# Side-chain replacements in a minibinder for a Deinococcus mRNA interferase

The binder covers a mixed surface of strands, loops and short helical segments on an mRNA interferase from Deinococcus. This surface offers nonpolar patches, hydroxyl groups and basic side chains. The binder is a helical minibinder of 67 residues.

Target sequence: MVIQRGDIWWVDLGEPVGSRPGFRRPVLVIQADSYNRSGLNTVLTAILSSKEVLANAPGNVLLEPEQTRLPKPSVVNVTSLQVVNKSEFLDYVHTLSLLDMRAVDAGLRLVLGL

Starting binder sequence: MKITAEEMLKLIDENELIKANPPMVKVLRILVEKKGDPQLAKEVLEAFIEEIAYGGKLSDEEVYLLN

Predicted structure:
């Protein structure tokens, strides 16, 4: 299984805990490929949501089905970052374009203060 | 329900789920303080909470596809 930065995957997060979202969700891999290729068992991701109002949060990125290959418009929620075990990754969906990833990178820099 | 800027800032400061997420606090404050839109901030907060909390009441495959 090859997980790369910019990939969208379905993952199984289990039950929600505190502010951690649960259940089957699409995620965007934001972890650098040097870590993805390593023996590390975890992958840093951003949660995708079909709740379009979340696009109004500064830094979030609204993507259309043509960009994600998901059935609905989806918001990359840069305030909902999640460490996911590689064993929780289910199905590959699509890999975002470099242009779309630049927008995500800008949002991450905003919310993380980088 | 209409919320004032002062009420929304208080809600942000007092909500334990939001306090545990400093990036979300930052983006909500931008909506209230820079955009002057506390009602939009409330709607964003409610959507965020629904993604976390109501996911526990739906089947695994329904969380993303229902809204």
């Amino acid at each position: 299984m090859v997980i790369q930065r910019g990939d969208i995957w379905w993952v199984d997060l289990g039950e929600p805990v505190g502010s951690r979202p649960g259940f089957r969700r699409p995620v965007l891999v934001i972890q650098a490929d040097s870590y993805n290729r390593s023996g590390l068992n975890t992958v840093l991701t951003a949660i995708l949501s079909s709740k379009e109002v979340l696009a109004n949060a500064p830094g979030n990125v609204l993507l259309e089905p043509e960009q994600t290959r998901l059935p609905k418009p989806s918001v990359v929620n840069v305030t909902s970052l999640q460490v996911v075990n590689k064993s929780e990754f289910l199905d590959y969906v699509h890999t975002l374009s470099l242009l779309d990833m630049r927008a995500v990178d800008a949002g991450l820099r905003l919310v993380l203060g980088l | 329900m209409k919320i004032t800027a002062e009420e929304m800032l208080k809600l942000i400061d007092e909500n334990e789920l939001i306090k545990a997420n400093p990036p979300m606090v930052k983006v909500l404050r931008i909506l209230v303080e820079k955009k002057g839109d506390p009602q939009l901030a409330k709607e964003v907060l409610e959507a965020f909470i629904e993604e976390i909390a109501y996911g526990g009441k739906l089947s695994d495959e329904e969380v993303y596809l229902l809204n």

All structures and outcomes here are computed predictions, not laboratory measurements. Each step makes one or more replacements in the parent, the best binder up to that point, and is compared with it. Target residues are labelled as such, and all others belong to the binder.

## Helices 3 and 4

Step 1 changes Leu31 to Gly and Glu50 to Leu. In the parent, Leu31 rests on target Pro58, and Glu50 forms a salt bridge with target Lys51. The variant is likely a much poorer binder. It has no reliable placement on the target, so its contacts are unknown. Losing either the nonpolar contact or the charge pair could explain this, and glycine may also loosen helix 3.

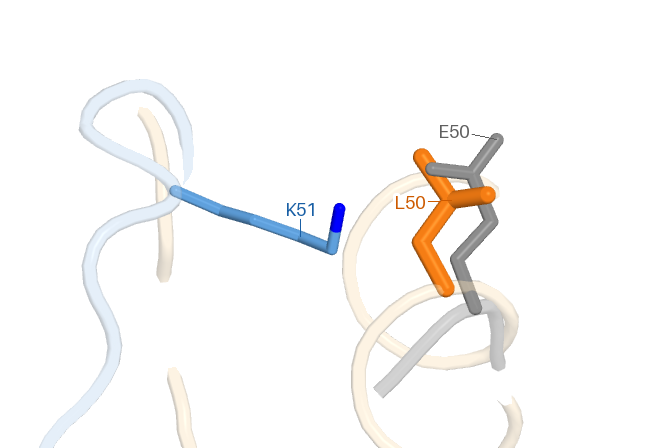
Glu50 to Leu near target Lys51, overlaid on the parent's pose, with the old side chain gray, the new one orange and target residues blue. In every panel, a dashed line is a polar contact in that particular model; a bond that most other predictions lack is treated as absent in the text.

Step 2 changes Glu51 to Tyr and Ile52 to Ser. Glu51 forms salt bridges with target Arg25 and Lys51 and a hydrogen bond with target Ser49, while Ile52 lies against target Ser19. This binder is predicted to engage the target less tightly, and its position is uncertain. Tyrosine cannot balance the basic residues, a plausible cost, though the smaller residue at 52 may contribute.

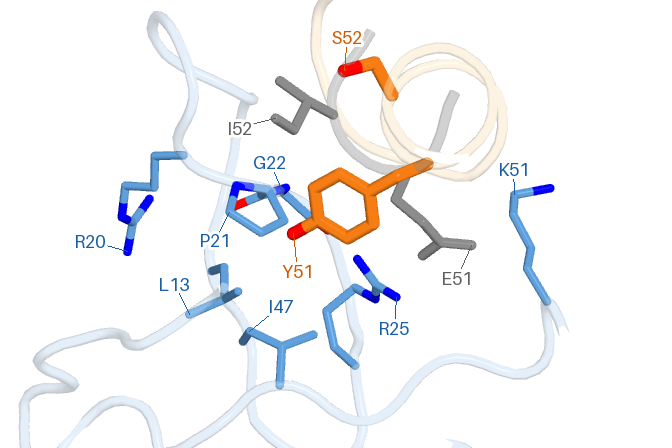
Glu51 to Tyr and Ile52 to Ser, overlaid on the parent's pose, near target Arg20, Pro21, Arg25 and Lys51.

In step 3, Val27 becomes Ile and Val63 becomes Ala. Val27 sits against target Ala57, Pro58 and Thr79, whereas Val63 only grazes target Arg24 and Arg25. Following these replacements, the binder is expected to bind less tightly. No dependable pose emerges. The site around position 27 may fit valine closely, but the two effects cannot be separated.

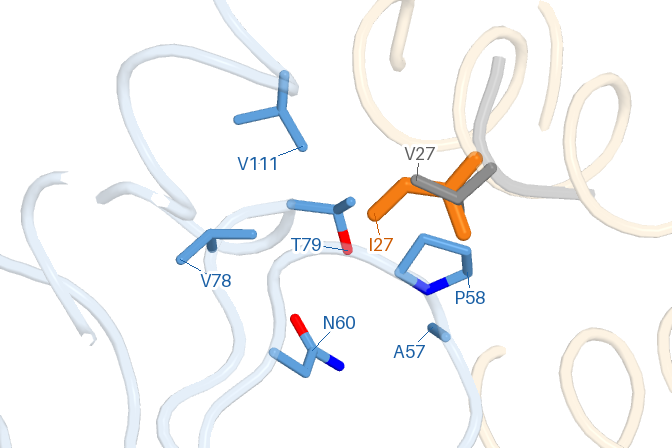
Val27 to Ile among target Ala57, Pro58, Thr79 and Val111.

## The loop before helix 3 and the helical face

Step 4 changes Asn21 to Leu and Pro23 to Ile. Asn21 hydrogen-bonds to the backbone of target Thr79, and Pro23 contacts target Thr79 and Val111. Predicted affinity turns out lower, with the binding geometry unresolved. Leucine has no polar side-chain group, and removing proline may alter the start of helix 3.

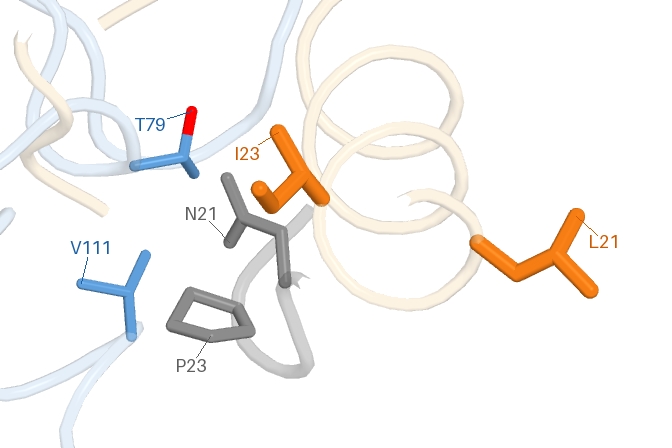
Asn21 to Leu and Pro23 to Ile, overlaid on the parent's pose, beside target Thr79 and Val111.

Step 5 combines Ile30 to Glu, Gly55 to Glu and Asn67 to Arg. Ile30 rests on target Pro58, Gly55 brushes target Pro16 and Phe23, and Asn67 hydrogen-bonds to target Ser50 and Lys72. The replacements compromise predicted affinity, and the variant cannot be placed with confidence. Each introduces a charge, beside either nonpolar rings or a lysine of like charge, so any could be responsible.

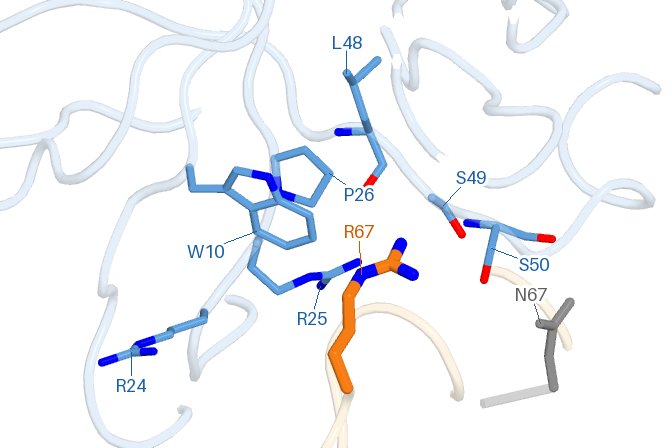
Asn67 to Arg, overlaid on the parent's pose, with target Trp10, Arg24, Arg25 and Ser50.

Step 6 changes Val27 to Tyr, at the contact with target Ala57, Pro58 and Thr79, and Glu51 to Trp, at the salt bridges with target Arg25 and Lys51. Computed affinity declines from the parent's, and the pose is uncertain. Large rings may crowd both sites, and tryptophan also removes the negative charge.

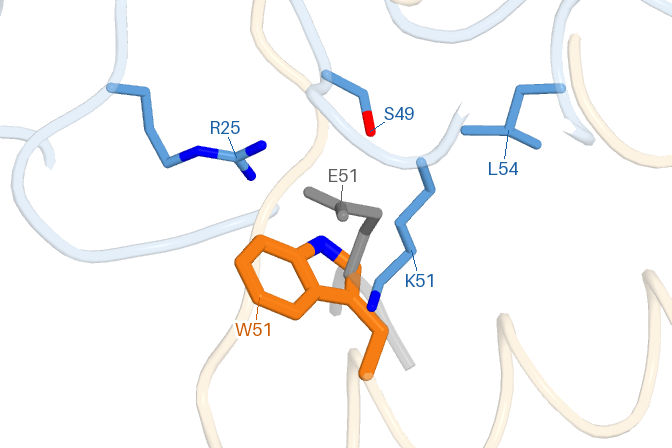
Glu51 to Trp, overlaid on the parent's pose, near target Arg25, Ser49, Lys51 and Leu54.

Step 7 makes Asn21 to Leu alone, at the hydrogen bond to the backbone of target Thr79. The result is likely a far poorer binder, with no trustworthy pose. This replacement is therefore enough to account for the decline in step 4. The asparagine amide probably secures the loop against the target, which leucine cannot do.

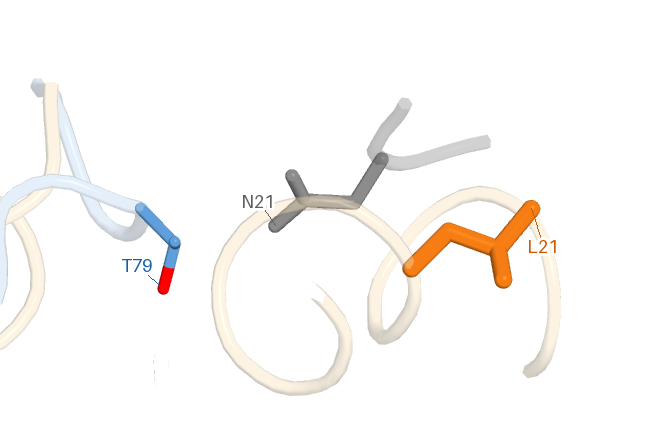
Asn21 to Leu, overlaid on the parent's pose, beside target Thr79.

## The C-terminal end and helix 4

Step 8 changes Tyr64 to Phe. Tyr64 lies among target Trp10, Pro26, Ser49, Ser50, Leu70 and Pro71, and hydrogen-bonds to target Ser74 and the backbone of target Lys72. The binder bearing Phe64 is predicted to engage the target about as tightly as the parent. The ring keeps most of its neighbours, and a backbone hydrogen bond to target Ser50 appears as the earlier bonds disappear. Glu51 loses its salt bridge to target Lys51 but lies against target Arg25. The hydroxyl seems dispensable while the ring fills the pocket. Tyr64 is retained.

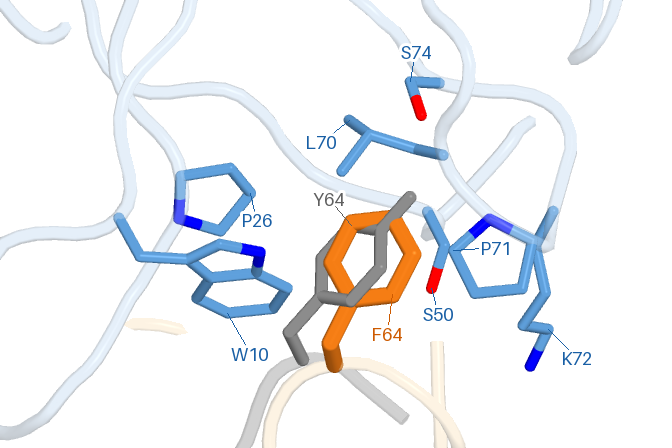
Tyr64 to Phe among target Trp10, Pro26, Leu70, Pro71 and Ser74.

Step 9 combines Glu51 to Leu, Leu65 to Arg and Asn67 to Asp. Glu51 pairs with target Arg25 and Lys51, Leu65 lightly touches target Pro71 and Lys72, and Asn67 bonds to target Ser50 and Lys72. The variant is expected to bind much less tightly, and no reliable complex is obtained. Loss of the acid at 51 is again a candidate cause, as is an arginine near target Lys72.

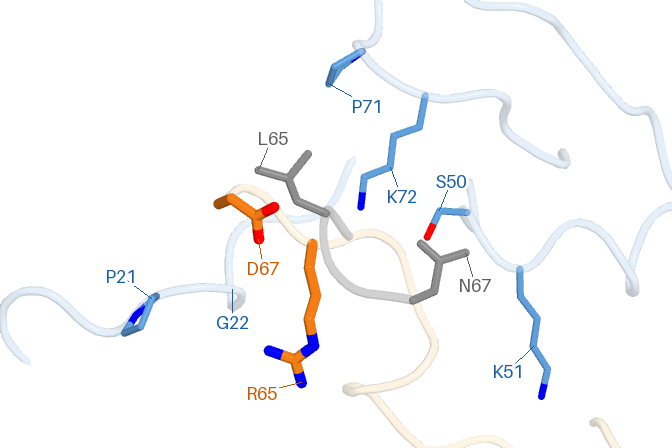
Leu65 to Arg and Asn67 to Asp near target Ser50, Lys51, Pro71 and Lys72.

Step 10 changes Leu40, which rests on target Asn56, to Phe. Modelled affinity comes out lower, and the binder's placement is doubtful. Both side chains are nonpolar, so shape is the likelier problem: a rigid ring may fit poorly here or disturb the binder's own packing.

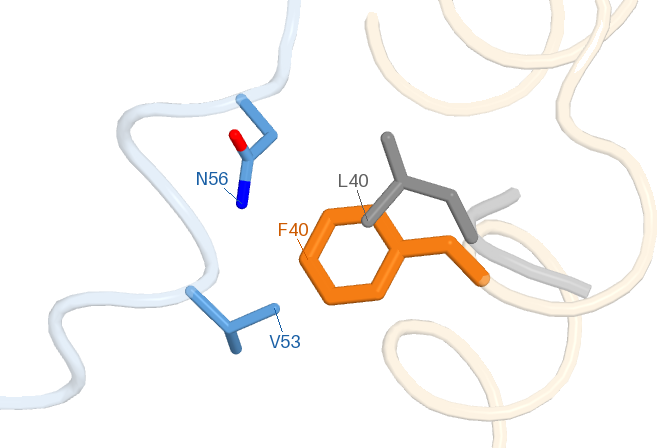
Leu40 to Phe, overlaid on the parent's pose, near target Val53 and Asn56.

## Contacts around target Thr79 and Lys51

Step 11 changes Met24, which lies against target Thr79, to Gln. The replacement boosts predicted affinity, and this variant becomes the parent. Gln24 keeps the contact and adds a hydrogen bond to target Thr79. Elsewhere, Phe48 meets target Leu54, while Glu51 loses its salt bridge to target Lys51 and its packing against target Ser49. Glutamine probably suits the threonine because it combines a reach like methionine's with a polar tip.

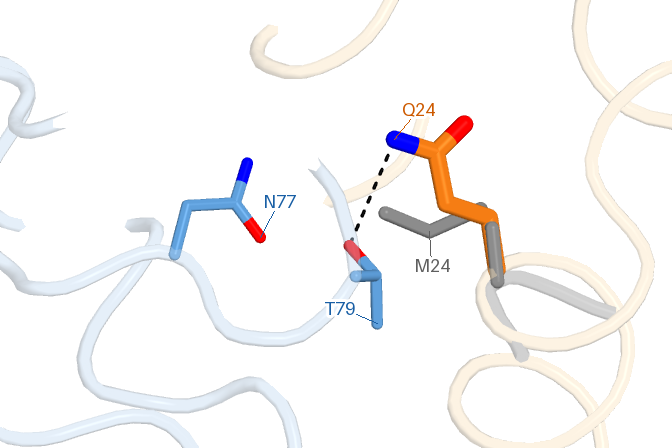
Met24 to Gln beside target Asn77 and Thr79.

Step 12 combines Glu50 to Asp, Gly55 to Lys and Asn67 to Leu. In this parent, Glu50 pairs with target Lys51, Gly55 grazes target Phe23, and Asn67 has no stable partner. The prediction is a decline in affinity. Asp50 keeps the salt bridge, Lys55 finds no lasting contact, and the Leu67 backbone bonds to target Ser49 and Lys51. Tyr64 loses contact with target Ser49, but other contacts form, including a salt bridge from Asp60 to target Arg24. These changes do not explain the decline.

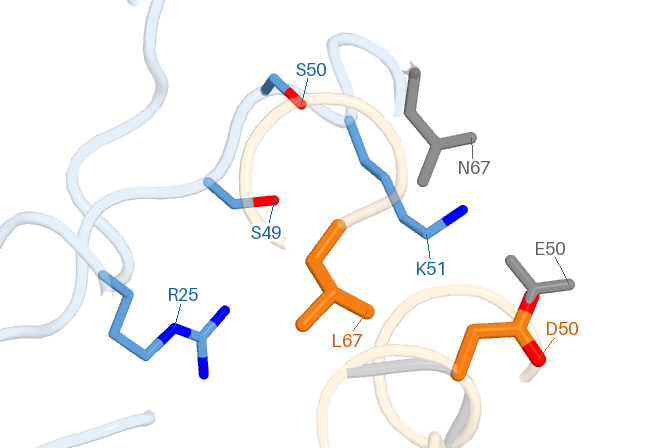
Glu50 to Asp and Asn67 to Leu near target Arg25, Ser49, Ser50 and Lys51, with the parent overlaid on the new pose.

Step 13 changes Lys35 to Glu and Tyr54 to Glu, neither of which has a steady target contact beforehand. The variant is likely a better binder and becomes the parent. Glu54 forms a salt bridge with target Lys51, Glu35 brushes target Pro58, and Val44 now meets target Asn56. The new charge pair is a plausible reason, although both replacements make the binder more negative against a basic surface, and neither is tested alone.

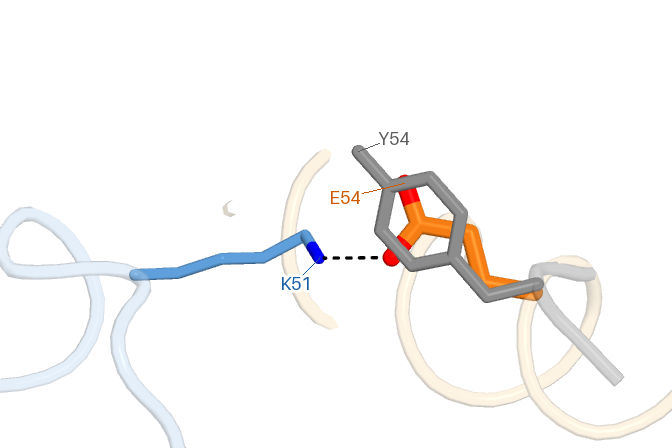
Tyr54 to Glu beside target Lys51.

Step 14 combines Pro23 to Ile, Val27 to Ala and Ile52 to Glu. Pro23 contacts target Thr79 and Val111, Val27 target Pro58 and Thr79, and Ile52 target Ser19. This binder is predicted to engage the target far less tightly. Ile23 keeps the proline's partners, but Ala27 hardly reaches target Ala57 and Pro58, and Glu52 only skims target Ser80. Phe48 gains contact with target Thr79, while Gln24 loses its packing there and Lys26 loses its bond to the backbone of target Leu110. Together, the replacements appear to loosen the seating of helix 3.

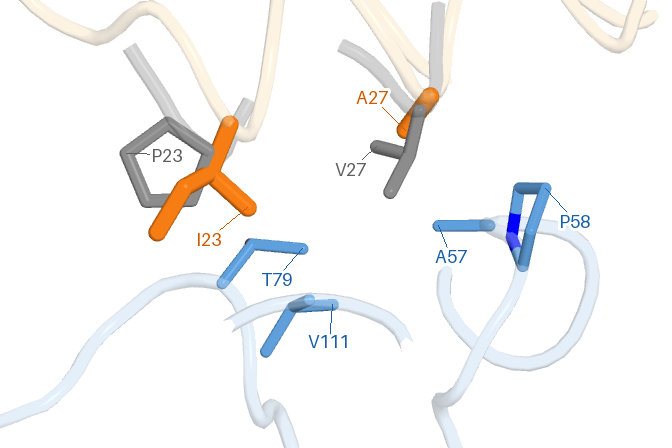
Pro23 to Ile and Val27 to Ala against target Ala57, Pro58, Thr79 and Val111.

## Helix 5 and the flanks of the interface

Step 15 changes Leu65, which rests on target Pro71, to Trp. The binder is expected to bind about as tightly as the parent, and Leu65 is retained. Trp65 covers target Pro71 and Lys72, and Leu58 meets target Trp10, but Tyr64 loses contact with target Pro71. The gains and the loss may cancel.

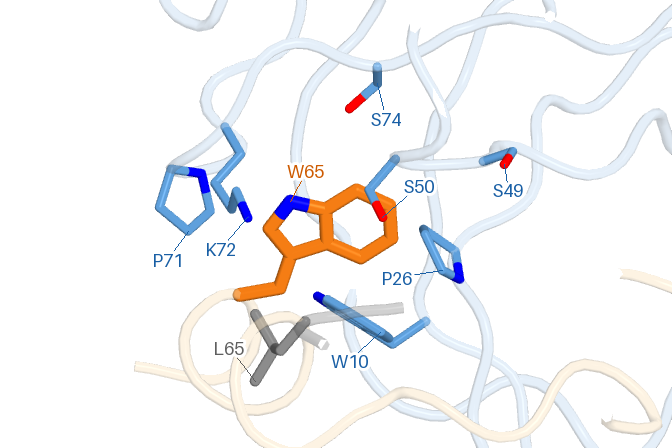
Leu65 to Trp with target Trp10, Pro71 and Lys72, the parent overlaid on the new pose.

Step 16 combines Leu45 to Met, Ala53 to Gly and Asn67 to Gln. Leu45 and Ala53 have no stable target partners, and Asn67 only brushes target Lys72. Predicted affinity turns out higher, and all three replacements pass into the parent. Gln67 makes a hydrogen bond involving backbone with target Lys72, while Met45 and Gly53 remain without steady contacts. The bond may help secure the C terminus, but effects within the binder's fold are equally possible.

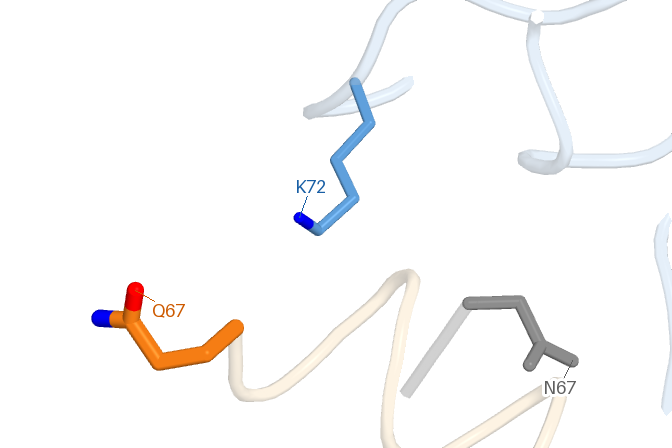
Asn67 to Gln beside target Lys72, with the parent overlaid on the new pose.

Step 17 combines Leu31 to Ala, Glu51 to Asp and Asp60 to Asn. Leu31 rests on target Pro58. Glu51 here pairs with target Arg25 and Lys51 and bonds to target Ser49, and Asp60 also pairs with target Arg25. The replacements severely compromise predicted affinity. The binder shifts, and Ala31 and Asn60 lose their contacts. Asp51 still holds target Arg25 and Ser49, but the salt bridge to target Lys51 passes to Glu50, and Glu61 no longer packs against target Trp10. New contacts near target Gly18 and Gly22 evidently do not compensate. Shorter side chains and a lost charge may all contribute.

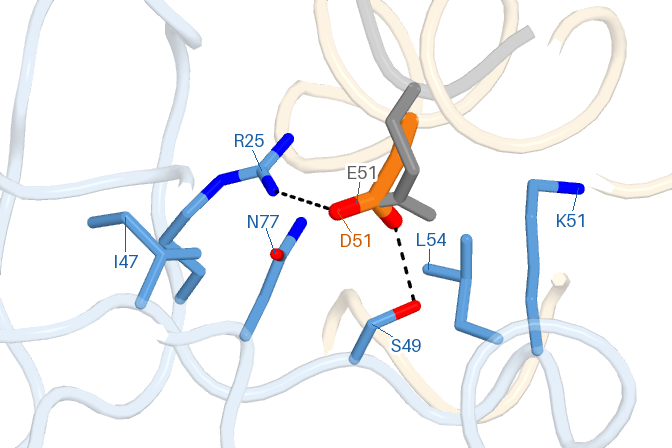
Glu51 to Asp among target Arg25, Ser49, Lys51 and Leu54.

Step 18 changes Lys26, which hydrogen-bonds to the backbone of target Leu110, to Leu. Computed affinity falls below the parent's. Leu26 lies against target Val111 instead, Leu17 contacts target Ser19, and Val44 leaves target Asn56. The lysine amine probably suits a free carbonyl at the end of the target's helix, and a nonpolar contact seems an inadequate substitute.

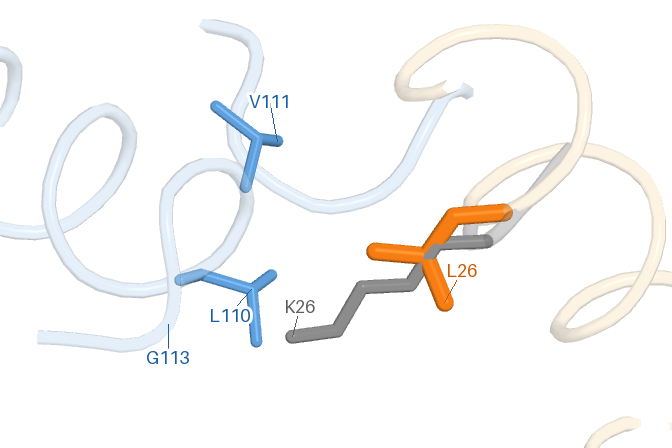
Lys26 to Leu near target Leu110, Val111 and Gly113.

Step 19 combines Gly55 to Tyr, Val63 to Ile and Leu65 to Lys. All make only light contact in the parent: Gly55 with target Phe23, Val63 with target Ser50 and Lys72, and Leu65 with target Pro71. The variant is likely a poorer binder. Tyr55 grazes target Pro21 and Gly22, while Ile63 and Lys65 have no steady partners. Such small contact changes leave the cause unclear, though every variant lacking Gly55 or carrying a basic residue at 65 fares worse.

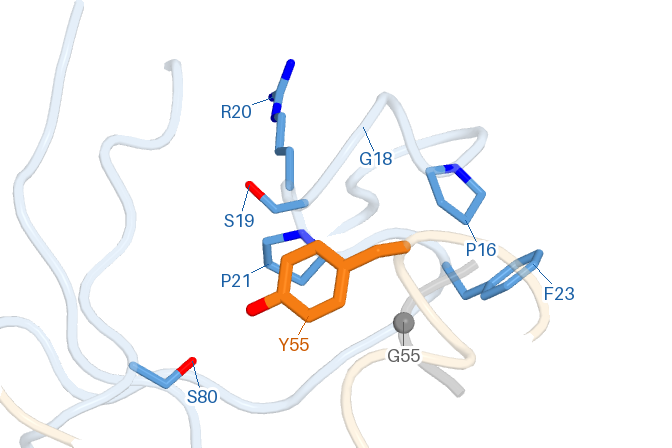
Gly55 to Tyr near target Pro16, Ser19, Pro21 and Phe23.

## The whole interface

The best design is the product of step 16. It carries Met24 to Gln, Lys35 to Glu, Leu45 to Met, Ala53 to Gly, Tyr54 to Glu and Asn67 to Gln. It is predicted to bind far better than the starting binder, and its modelled interface is well defined.

Final binder sequence: MKITAEEMLKLIDENELIKANPPQVKVLRILVEKEGDPQLAKEVMEAFIEEIGEGGKLSDEEVYLLQ

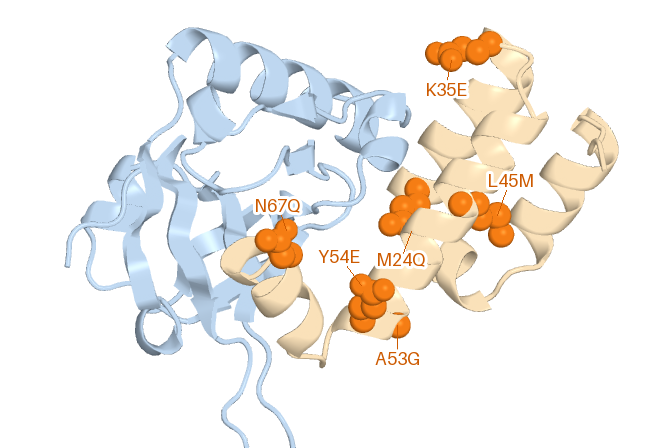
The final complex, with the target pale blue, the binder pale orange and the side chains that differ from the start as orange spheres.

Around target Thr79 and Leu110, the predictions favor hydrogen-bonding side chains: Asn21, Gln24 and Lys26. Single replacements support each, and leucine is disfavored at both 21 and 26.

Along target Leu54, Asn56, Ala57 and Pro58, the favored design presents nonpolar side chains, namely Val27, Ile30, Leu31, Leu40, Val44, Ala47 and Phe48, with Pro23 nearby on target Val111. Size appears to matter. Phenylalanine at 40 lowers predicted affinity by itself, and variants that resize Val27 or shorten Leu31 all decline, though always with other replacements present.

Opposite target Arg24, Arg25 and Lys51, the predictions favor acids: Glu51, Glu54, Asp60 and Glu61, with Glu50 alongside. Every variant replacing Glu51 declines, including one with aspartate, although none isolates that position.

The pocket lined by target Trp10, Pro26, Leu70 and Pro71 takes an aromatic ring at 64, with tyrosine and phenylalanine about equal. Beside it, leucine or tryptophan serves at 65, and the favored design has glutamine at 67. On the weaker evidence of combined replacements, the predictions also argue against a side chain at 55, a positive charge at 65 and a polar substitute for Ile52.